# Replacements in a nanobody against a histidine phosphatase family protein

The target, a histidine phosphatase family protein from Bacillaceae: MDDTRYIWILRHGLTEYNEQRRYCGWSNPSLQSSWEPSSHLIKELNLPSSCLLFSSDLLRCQETASMVYPWKKPIIDQGWREIHFGTWEGKTYEDLKENPRYRQWLNDPSLVSPPGGETLSAFHFRIQEAWETAWNHGAENTVIFTHGGVIREWIKVAADQKPSLWHIPYGGGIKASFQEREGGRVCISLQVVPSTENDNG

The starting nanobody, numbered sequentially along its chain: EVQLVESGGGLVQAGGSLRLSCAASGSDLGGYYTRWYRQAPGKQRELVASIDRDGDTAYVDSVKGRFTISRDNAENTLYLQMNSLKPEDTAVYYCWDEPDPWLDLSYWGQGTQVTVSS

Structure prediction before any mutation:
Amino acid sequence: MDDTRYIWILRHGLTEYNEQRRYCGWSNPSLQSSWEPSSHLIKELNLPSSCLLFSSDLLRCQETASMVYPWKKPIIDQGWREIHFGTWEGKTYEDLKENPRYRQWLNDPSLVSPPGGETLSAFHFRIQEAWETAWNHGAENTVIFTHGGVIREWIKVAADQKPSLWHIPYGGGIKASFQEREGGRVCISLQVVPSTENDNG
Amino acid sequence: EVQLVESGGGLVQAGGSLRLSCAASGSDLGGYYTRWYRQAPGKQRELVASIDRDGDTAYVDSVKGRFTISRDNAENTLYLQMNSLKPEDTAVYYCWDEPDPWLDLSYWGQGTQVTVSS
């Protein structure tokens, strides 16, 4: 277990766009002024005090990182940005649901992109590049502040898994461990943090 | 606006079968996930079965081999075939769809009651 590396990949806190169910890709709203990570969330994340820290350049990620690690300055990497929604930025599902291109994109985002936005393949590729950059720093503990869509895609990139039944709350994410072995990097564990607990119904 | 309407619930004897349907309007079913949940009295709502956009399915252990989730894209309808029903399957069954995972947007149906008598 000597060469185990730990990765926390975390979702930014809540913005007004998110609460209003508006596409928030490269649009750059700040966190809601009332949002802060709960004490329960902070305990369950169990983040290292000593780590390499990355963030998307978008304000919501930088602000979340500043709340969680006020003593550290993250390495800013635009590769950790959410997908660009182009002309759909700021729109709701109700605004777009009758648009044929939007319906095609929801059905298979590999076949069409938001107008003026990012293709799924371009999104996937830059996440691969951002992941390789972070990995090549060689740190034992790495924390990455990013976006919901990025985390879902990163699970495919880094662990070759589908983001199946996982729910990732704002401020939460994935804790993963990796080892370098013959034949390359191996994902040893993935878990949602905070862990889903039984809530009273 | 999206509406999900469940049907096919009812009273059935243990060992029996029911087929639940969930008809969607206002959107095509099959965003990232489309699911059945159930809630027994006094319990938390729990996942029963899930089908993703690629047609891959998942089930909780208590229903594996007895329940089958399926989707008919032409009819815009989700199904749950429930066989070998047990009294512990008694619950309100809910259809759930996530038309847009990028928005964390999901919709619930109003539910259909399934009662399995011993």
């Amino acid at each position: 277990m000597d060469d185990t590396r730990y990765i926390w990949i975390l979702r930014h806190g809540l913005t007004e766009y998110n609460e209003q169910r508006r596409y928030c890709g490269w649009s750059n709203p700040s966190l809601q002024s009332s949002w802060e990570p709960s004490s329960h969330l902070i305990k369950e994340l169990n983040l290292p005090s000593s780590c390499l820290l990355f963030s998307s350049d978008l304000l919501r990620c930088q602000e979340t990182a500043s709340m969680v690690y006020p003593w550290k300055k993250p390495i800013i990497d635009q590769g950790w940005r959410e997908i660009h929604f182009g002309t759909w930025e700021g729109k709701t599902y109700e605004d777009l649901k009758e648009n044929p291109r939007y319906r095609q994109w929801l059905n298979d985002p590999s076949l069409v992109s938001p107008p003026g936005g990012e293709t799924l393949s371009a999104f996937h590729f830059r996440i691969q590049e951002a992941w390789e950059t972070a990995w090549n720093h060689g740190a034992e503990n790495t924390v990455i502040f990013t976006h919901g869509g990025v985390i879902r895609e990163w699970i495919k990139v880094a662990a070759d898994q589908k983001p199946s039944l996982w729910h990732i709350p704002y401020g939460g994410g994935i804790k993963a461990s990796f080892q370098e072995r013959e034949g390359g990097r191996v994902c040893i564990s993935l878990q949602v943090v905070p862990s889903t607990e039984n809530d009273n119904g | 606006e999206v509406q999900l309407v469940e049907s096919g619930g009812g009273l059935v004897q243990a060992g029996g079968s029911l087929r639940l349907s969930c008809a969607a309007s206002g959107s095509d079913l099959g965003g990232y996930y489309t699911r059945w949940y159930r809630q027994a009295p006094g319990k938390q709502r729990e996942l029963v079965a899930s089908i993703d956009r690629d047609g891959d399915t998942a089930y909780v252990d208590s229903v594996k081999g007895r329940f089958t989730i399926s989707r008919d894209n032409a009819e815009n309808t989700l199904y749950l075939q429930m066989n070998s029903l047990k009294p512990e399957d008694t619950a309100v069954y809910y259809c759930w769809d996530e038309p847009d995972p990028w928005l964390d947007l999901s919709y619930w149906g109003q539910g259909t009651q399934v009662t399995v008598s011993s």

Every structure and binding effect described here was computed rather than measured.

## R53D and D104E

With R53D and D104E, the binder was predicted to be on par with the starting design, which remained the current lead. In CDR2, D53 traded arginine's packing against target P109 for a salt bridge to target K162. In CDR3, the longer E104 kept the salt bridge to target R11 but lost the hydrogen bond to target Y170. Gains and losses may have cancelled.

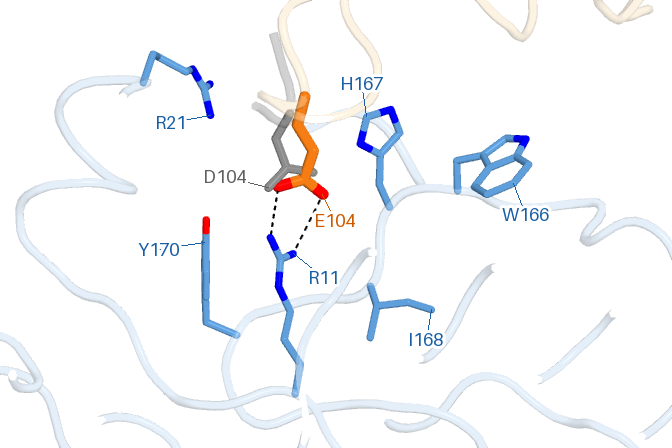
D104E near target R11, H167 and Y170, with the old side chain gray, the new one orange and target residues blue. In every panel, a dashed line is a polar contact in that particular model; some don't hold up in repeat predictions, and the text doesn't count them.

## S27A and P101I

Modelling said S27A with P101I strengthened the interface, and this mutant became the current lead. Alanine in CDR1 gave up serine's hydrogen bond to target Y93. In CDR3, P101 had made no lasting contact, whereas isoleucine packed against target R152. Arginine's long stem can accommodate a hydrophobic neighbor, a plausible benefit, though neither replacement was tested alone.

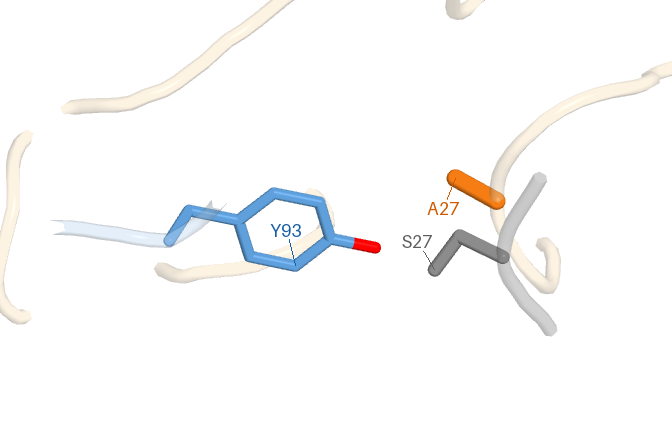
S27A beside target Y93.

## G30S, G31L and Y32S

For G30S, G31L and Y32S together, predicted binding rose sharply, and all three were carried forward. Within CDR1, G31 had only grazed target L106, while leucine reached target R103 and N107. Neither serine made a lasting contact, and Y32 had merely brushed target P163. Filling the space along a target helix seemed the likeliest explanation, although the serines could have reshaped the loop.

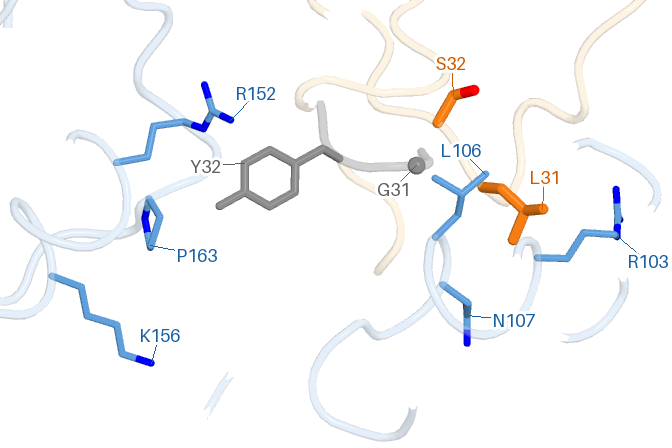
G31L and Y32S with target R103, L106, N107 and P163.

## D28N and L31F

D28N with L31F greatly weakened predicted binding, so the current lead stood. Neutral N28 lost the salt bridge that aspartate had made to target R103. The bulkier F31 still packed against target N107 but no longer against R103. CDR1 had thus let go of that arginine both electrostatically and through packing, which probably explained the drop.

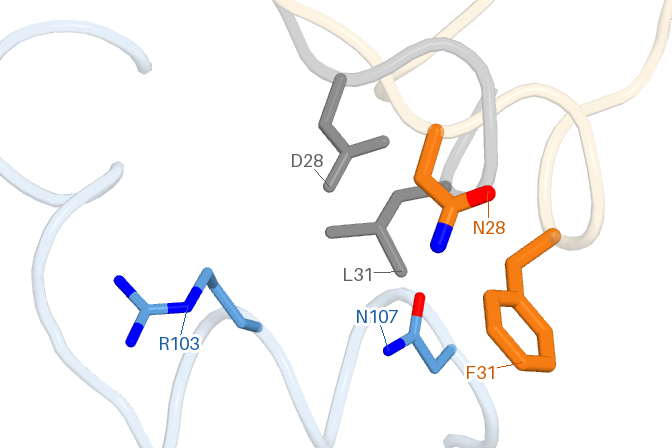
L31F and D28N beside target R103 and N107.

## I101V and L103T

I101V with L103T likely made a poorer binder than the current lead and was set aside. Isoleucine had lain against target R152 and H167, but the shorter valine reached only R152. Binder L103 had packed against target R22, Y23 and Y93, whereas small, polar threonine met R21 and Y23. Both replacements plausibly left CDR3 covering the target less well.

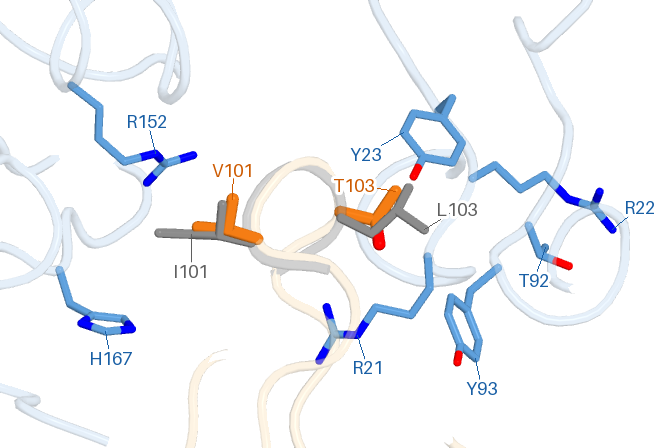
L103T and I101V among target R21, R22, Y23, Y93, R152 and H167.

## A27S and D100S

In the model, A27S with D100S strengthened the interface, giving a new current lead. The restored S27 packed against target Y93, which alanine had hardly reached. In CDR3, S100 kept aspartate's hydrogen bond to target Y23 but lost its contacts with target Y102 and L106. The contacts did not readily explain the gain, though a neutral serine may have been cheaper to bury than a charge.

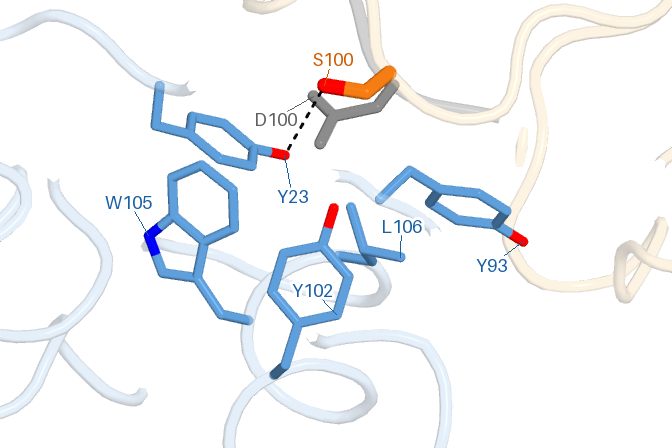
D100S near target Y23, Y102 and L106.

## Y33F and W96G

The prediction for Y33F with W96G was a steep fall in binding, and neither was kept. In CDR1, F33 packed against target S164, which tyrosine had only skimmed. W96, at the base of CDR3, had just brushed target H167, and glycine made no lasting contact. Binder E98 and I101 also lost H167, suggesting that the tryptophan had helped hold their loop in place.

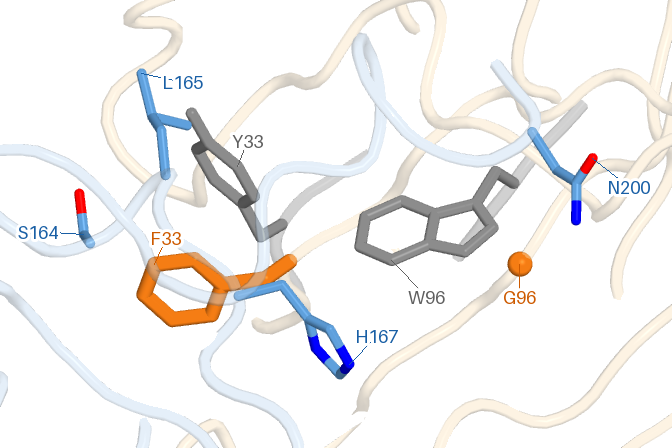
Y33F and W96G near target S164, L165 and H167.

## R35L, D52N and I101V

R35L, D52N and I101V together weakened modelled binding and were discarded. In CDR1, L35 packed against target L165, whereas arginine had grazed target H167, D199 and N200. In CDR2, N52 exchanged a salt bridge with target K162 for packing against target N107, and V101 again fell short of H167. The binder shifted, and CDR1 lost contacts with target Y93, K97 and R103, perhaps outweighing the new packing.

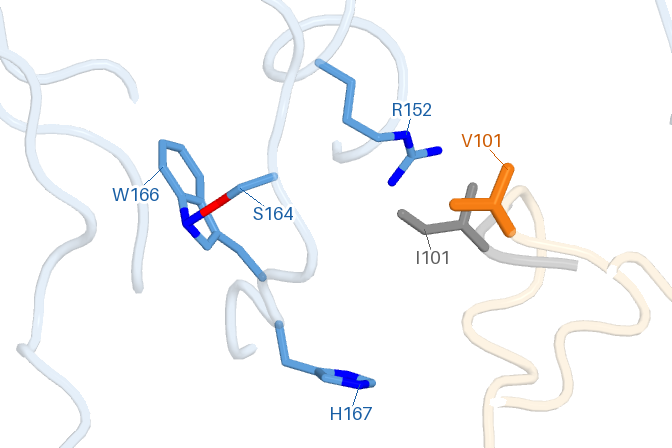
I101V beside target R152 and H167.

## R35Y and W96L

R35Y with W96L likely gave a much poorer binder, leaving the current lead in place. Like arginine, Y35 met the target only lightly, and L96 lost tryptophan's slight contact with target H167. The binder moved, separating its E98 from H167 and its S27 from target Y93. Positions 35 and 96 may therefore have mattered more for positioning than for direct contact.

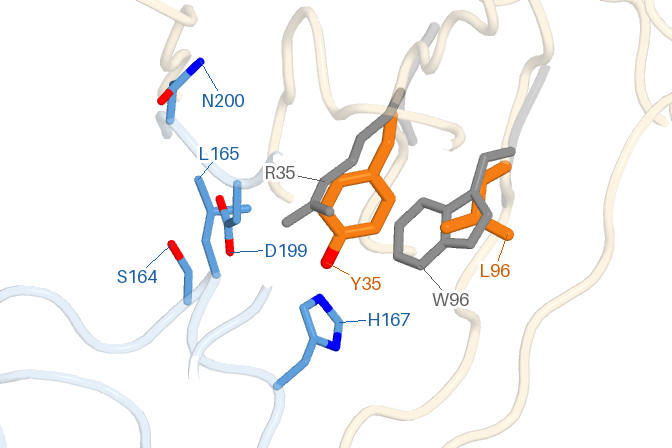
R35Y and W96L near target S164, L165, H167, D199 and N200.

## L31I and E98D

Modelling said L31I with E98D severely weakened the interface, and the pair was dropped. Isoleucine, which branches closer to the backbone, kept leucine's packing against target L106 and N107 but missed R103. In CDR3, E98 had packed against and hydrogen-bonded to target H167, while the shorter aspartate did neither. Shape and reach apparently mattered even when chemistry was conserved.

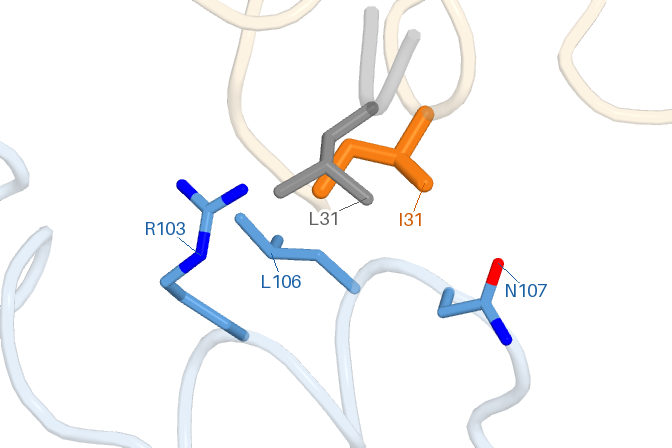
L31I beside target R103, L106 and N107.

## Y33S and D56T

Predicted binding was about level for Y33S with D56T, so the current lead stayed. S33 gave up only tyrosine's glancing contacts with target S164 and L165. In CDR2, T56 could not form aspartate's salt bridge to target K162, but binder D52 still supplied one, which may have sufficed.

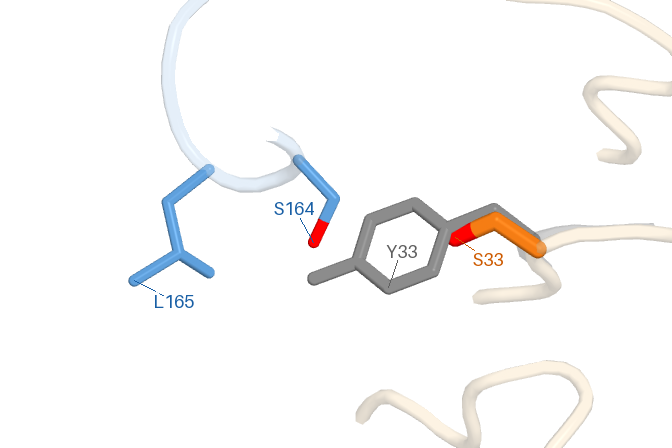
Y33S near target S164 and L165.

## Y33L, T34N and E98Q

Y33L, T34N and E98Q weakened computed binding and were not retained. L33, like tyrosine, scarcely met target S164, and binder position 34 made no lasting contact before or after. Q98 had glutamate's length without its charge and lost target H167, as did binder I101. Together with the aspartate mutant, this suggested that position 98 needed both reach and charge.

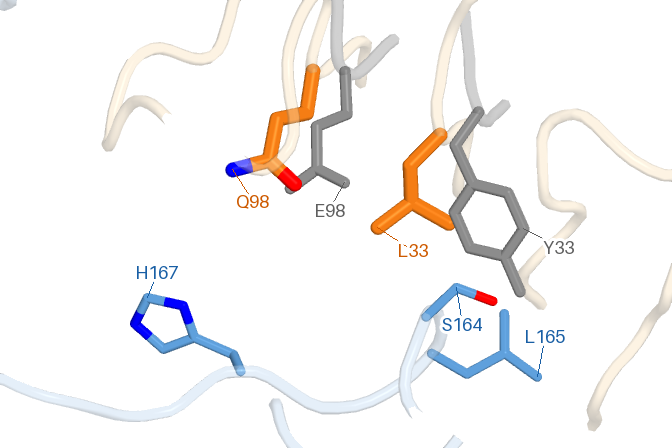
Y33L and E98Q near target S164, L165 and H167.

## L31G and I101P

L31G with I101P, restoring two starting residues, likely made a poorer binder than the current lead and was left behind. Glycine lost leucine's packing along target R103, L106 and N107. Proline made a backbone hydrogen bond to target R152 but lacked isoleucine's packing there and at H167. The result fitted a need for hydrophobic bulk, without showing which position mattered more.

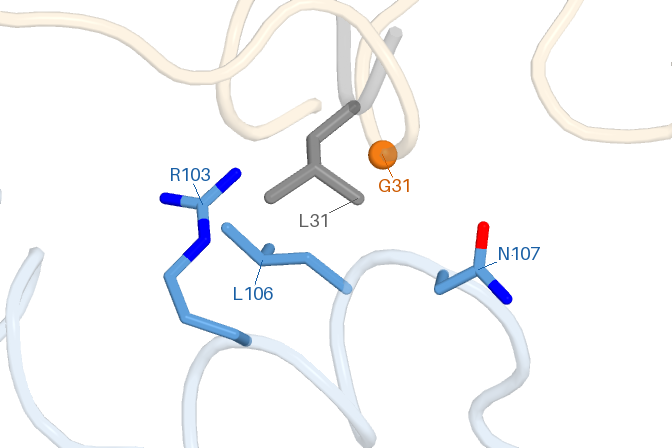
L31G beside target R103, L106 and N107.

## S27R, R35Y and I101V

In the model, S27R, R35Y and I101V weakened the interface greatly, and none was adopted. The large R27 hardly met target Y93, where serine had packed. Y35 lost arginine's light contacts, and V101 missed target H167. As in the other mutants replacing R35, the binder shifted, here probably at the cost of CDR1's hold on target K97 and R103.

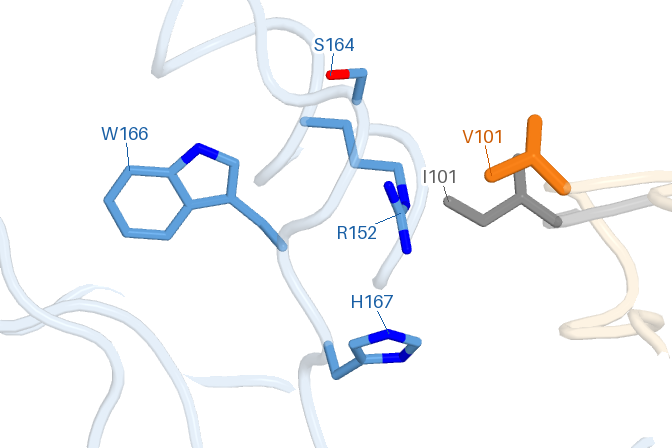
I101V with target R152 and H167.

## S100G, I101L and D104N

For S100G, I101L and D104N, predicted binding went down, and the current lead remained. G100 lost serine's hydrogen bond to target Y23. L101 lay against target W105, L106 and P109 instead of R152 and H167. Neutral N104 lost both the salt bridge to target R11 and the hydrogen bond to target Y170. The new packing apparently could not make up for these losses.

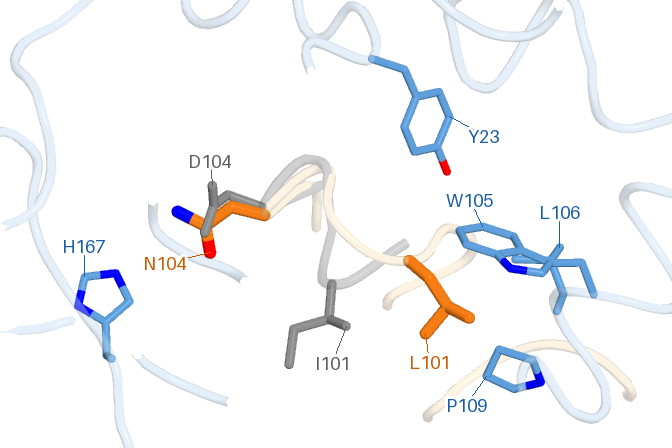
I101L and D104N near target Y23, W105, L106, P109 and H167, with the old binder laid onto the new pose.

## S27N, D52N and S106T

S27N, D52N and S106T left predicted binding essentially unchanged and were not carried forward. N27 only brushed target Y93, where serine had packed, and binder position 106 in CDR3 still made no lasting contact. Both N52 and binder D56 lost their positions' salt bridges to target K162, suggesting that this lysine contributed little.

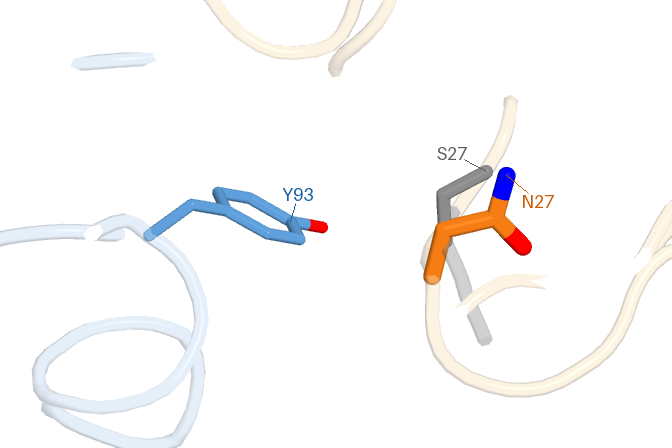
S27N beside target Y93.

## The final design and what the predictions favored

The best design overall carried G30S, G31L, Y32S, D100S and P101I, with position 27 back to serine. It had a confidently modelled interface and was predicted to bind far better than the start.

Its sequence: EVQLVESGGGLVQAGGSLRLSCAASGSDLSLSYTRWYRQAPGKQRELVASIDRDGDTAYVDSVKGRFTISRDNAENTLYLQMNSLKPEDTAVYYCWDEPSIWLDLSYWGQGTQVTVSS

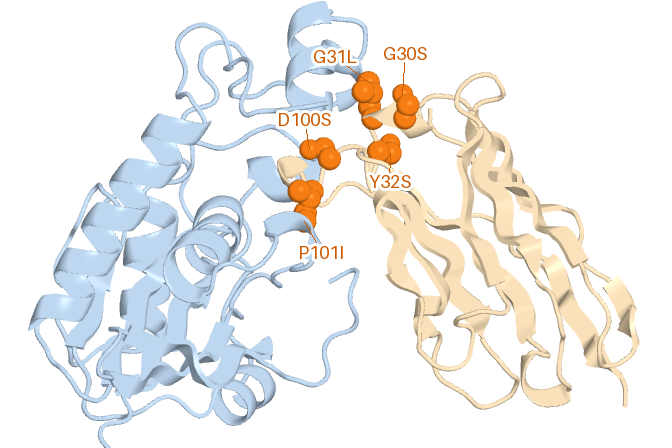
The final complex, with the target pale blue, the binder pale orange and side chains that differ from the start as orange spheres.

The predictions favored a hydrophobic CDR3 with well-placed polar groups. Binder W102, never replaced, lay among target Y23, I83, F85, W105 and G149, while binder P99, L103 and L105 covered target Y93. Isoleucine at 101 spanned target R152 and H167, glutamate at 98 held H167, and serine at 100 hydrogen-bonded to target Y23. An acid at 104 paired with target R11.

In CDR1, the predictions favored aspartate at 28 and leucine at 31, both against target R103, and a small residue at 27 beside target Y93. The CDR2 acids facing target K162 seemed more negotiable.

Since replacements always came in groups, individual roles remained inferences. The predictions argued against replacing binder R35 or W96, changing the side-chain shape at 31 or 101, shrinking L103, shortening E98, or removing the negative charge at 28, 98 or 104.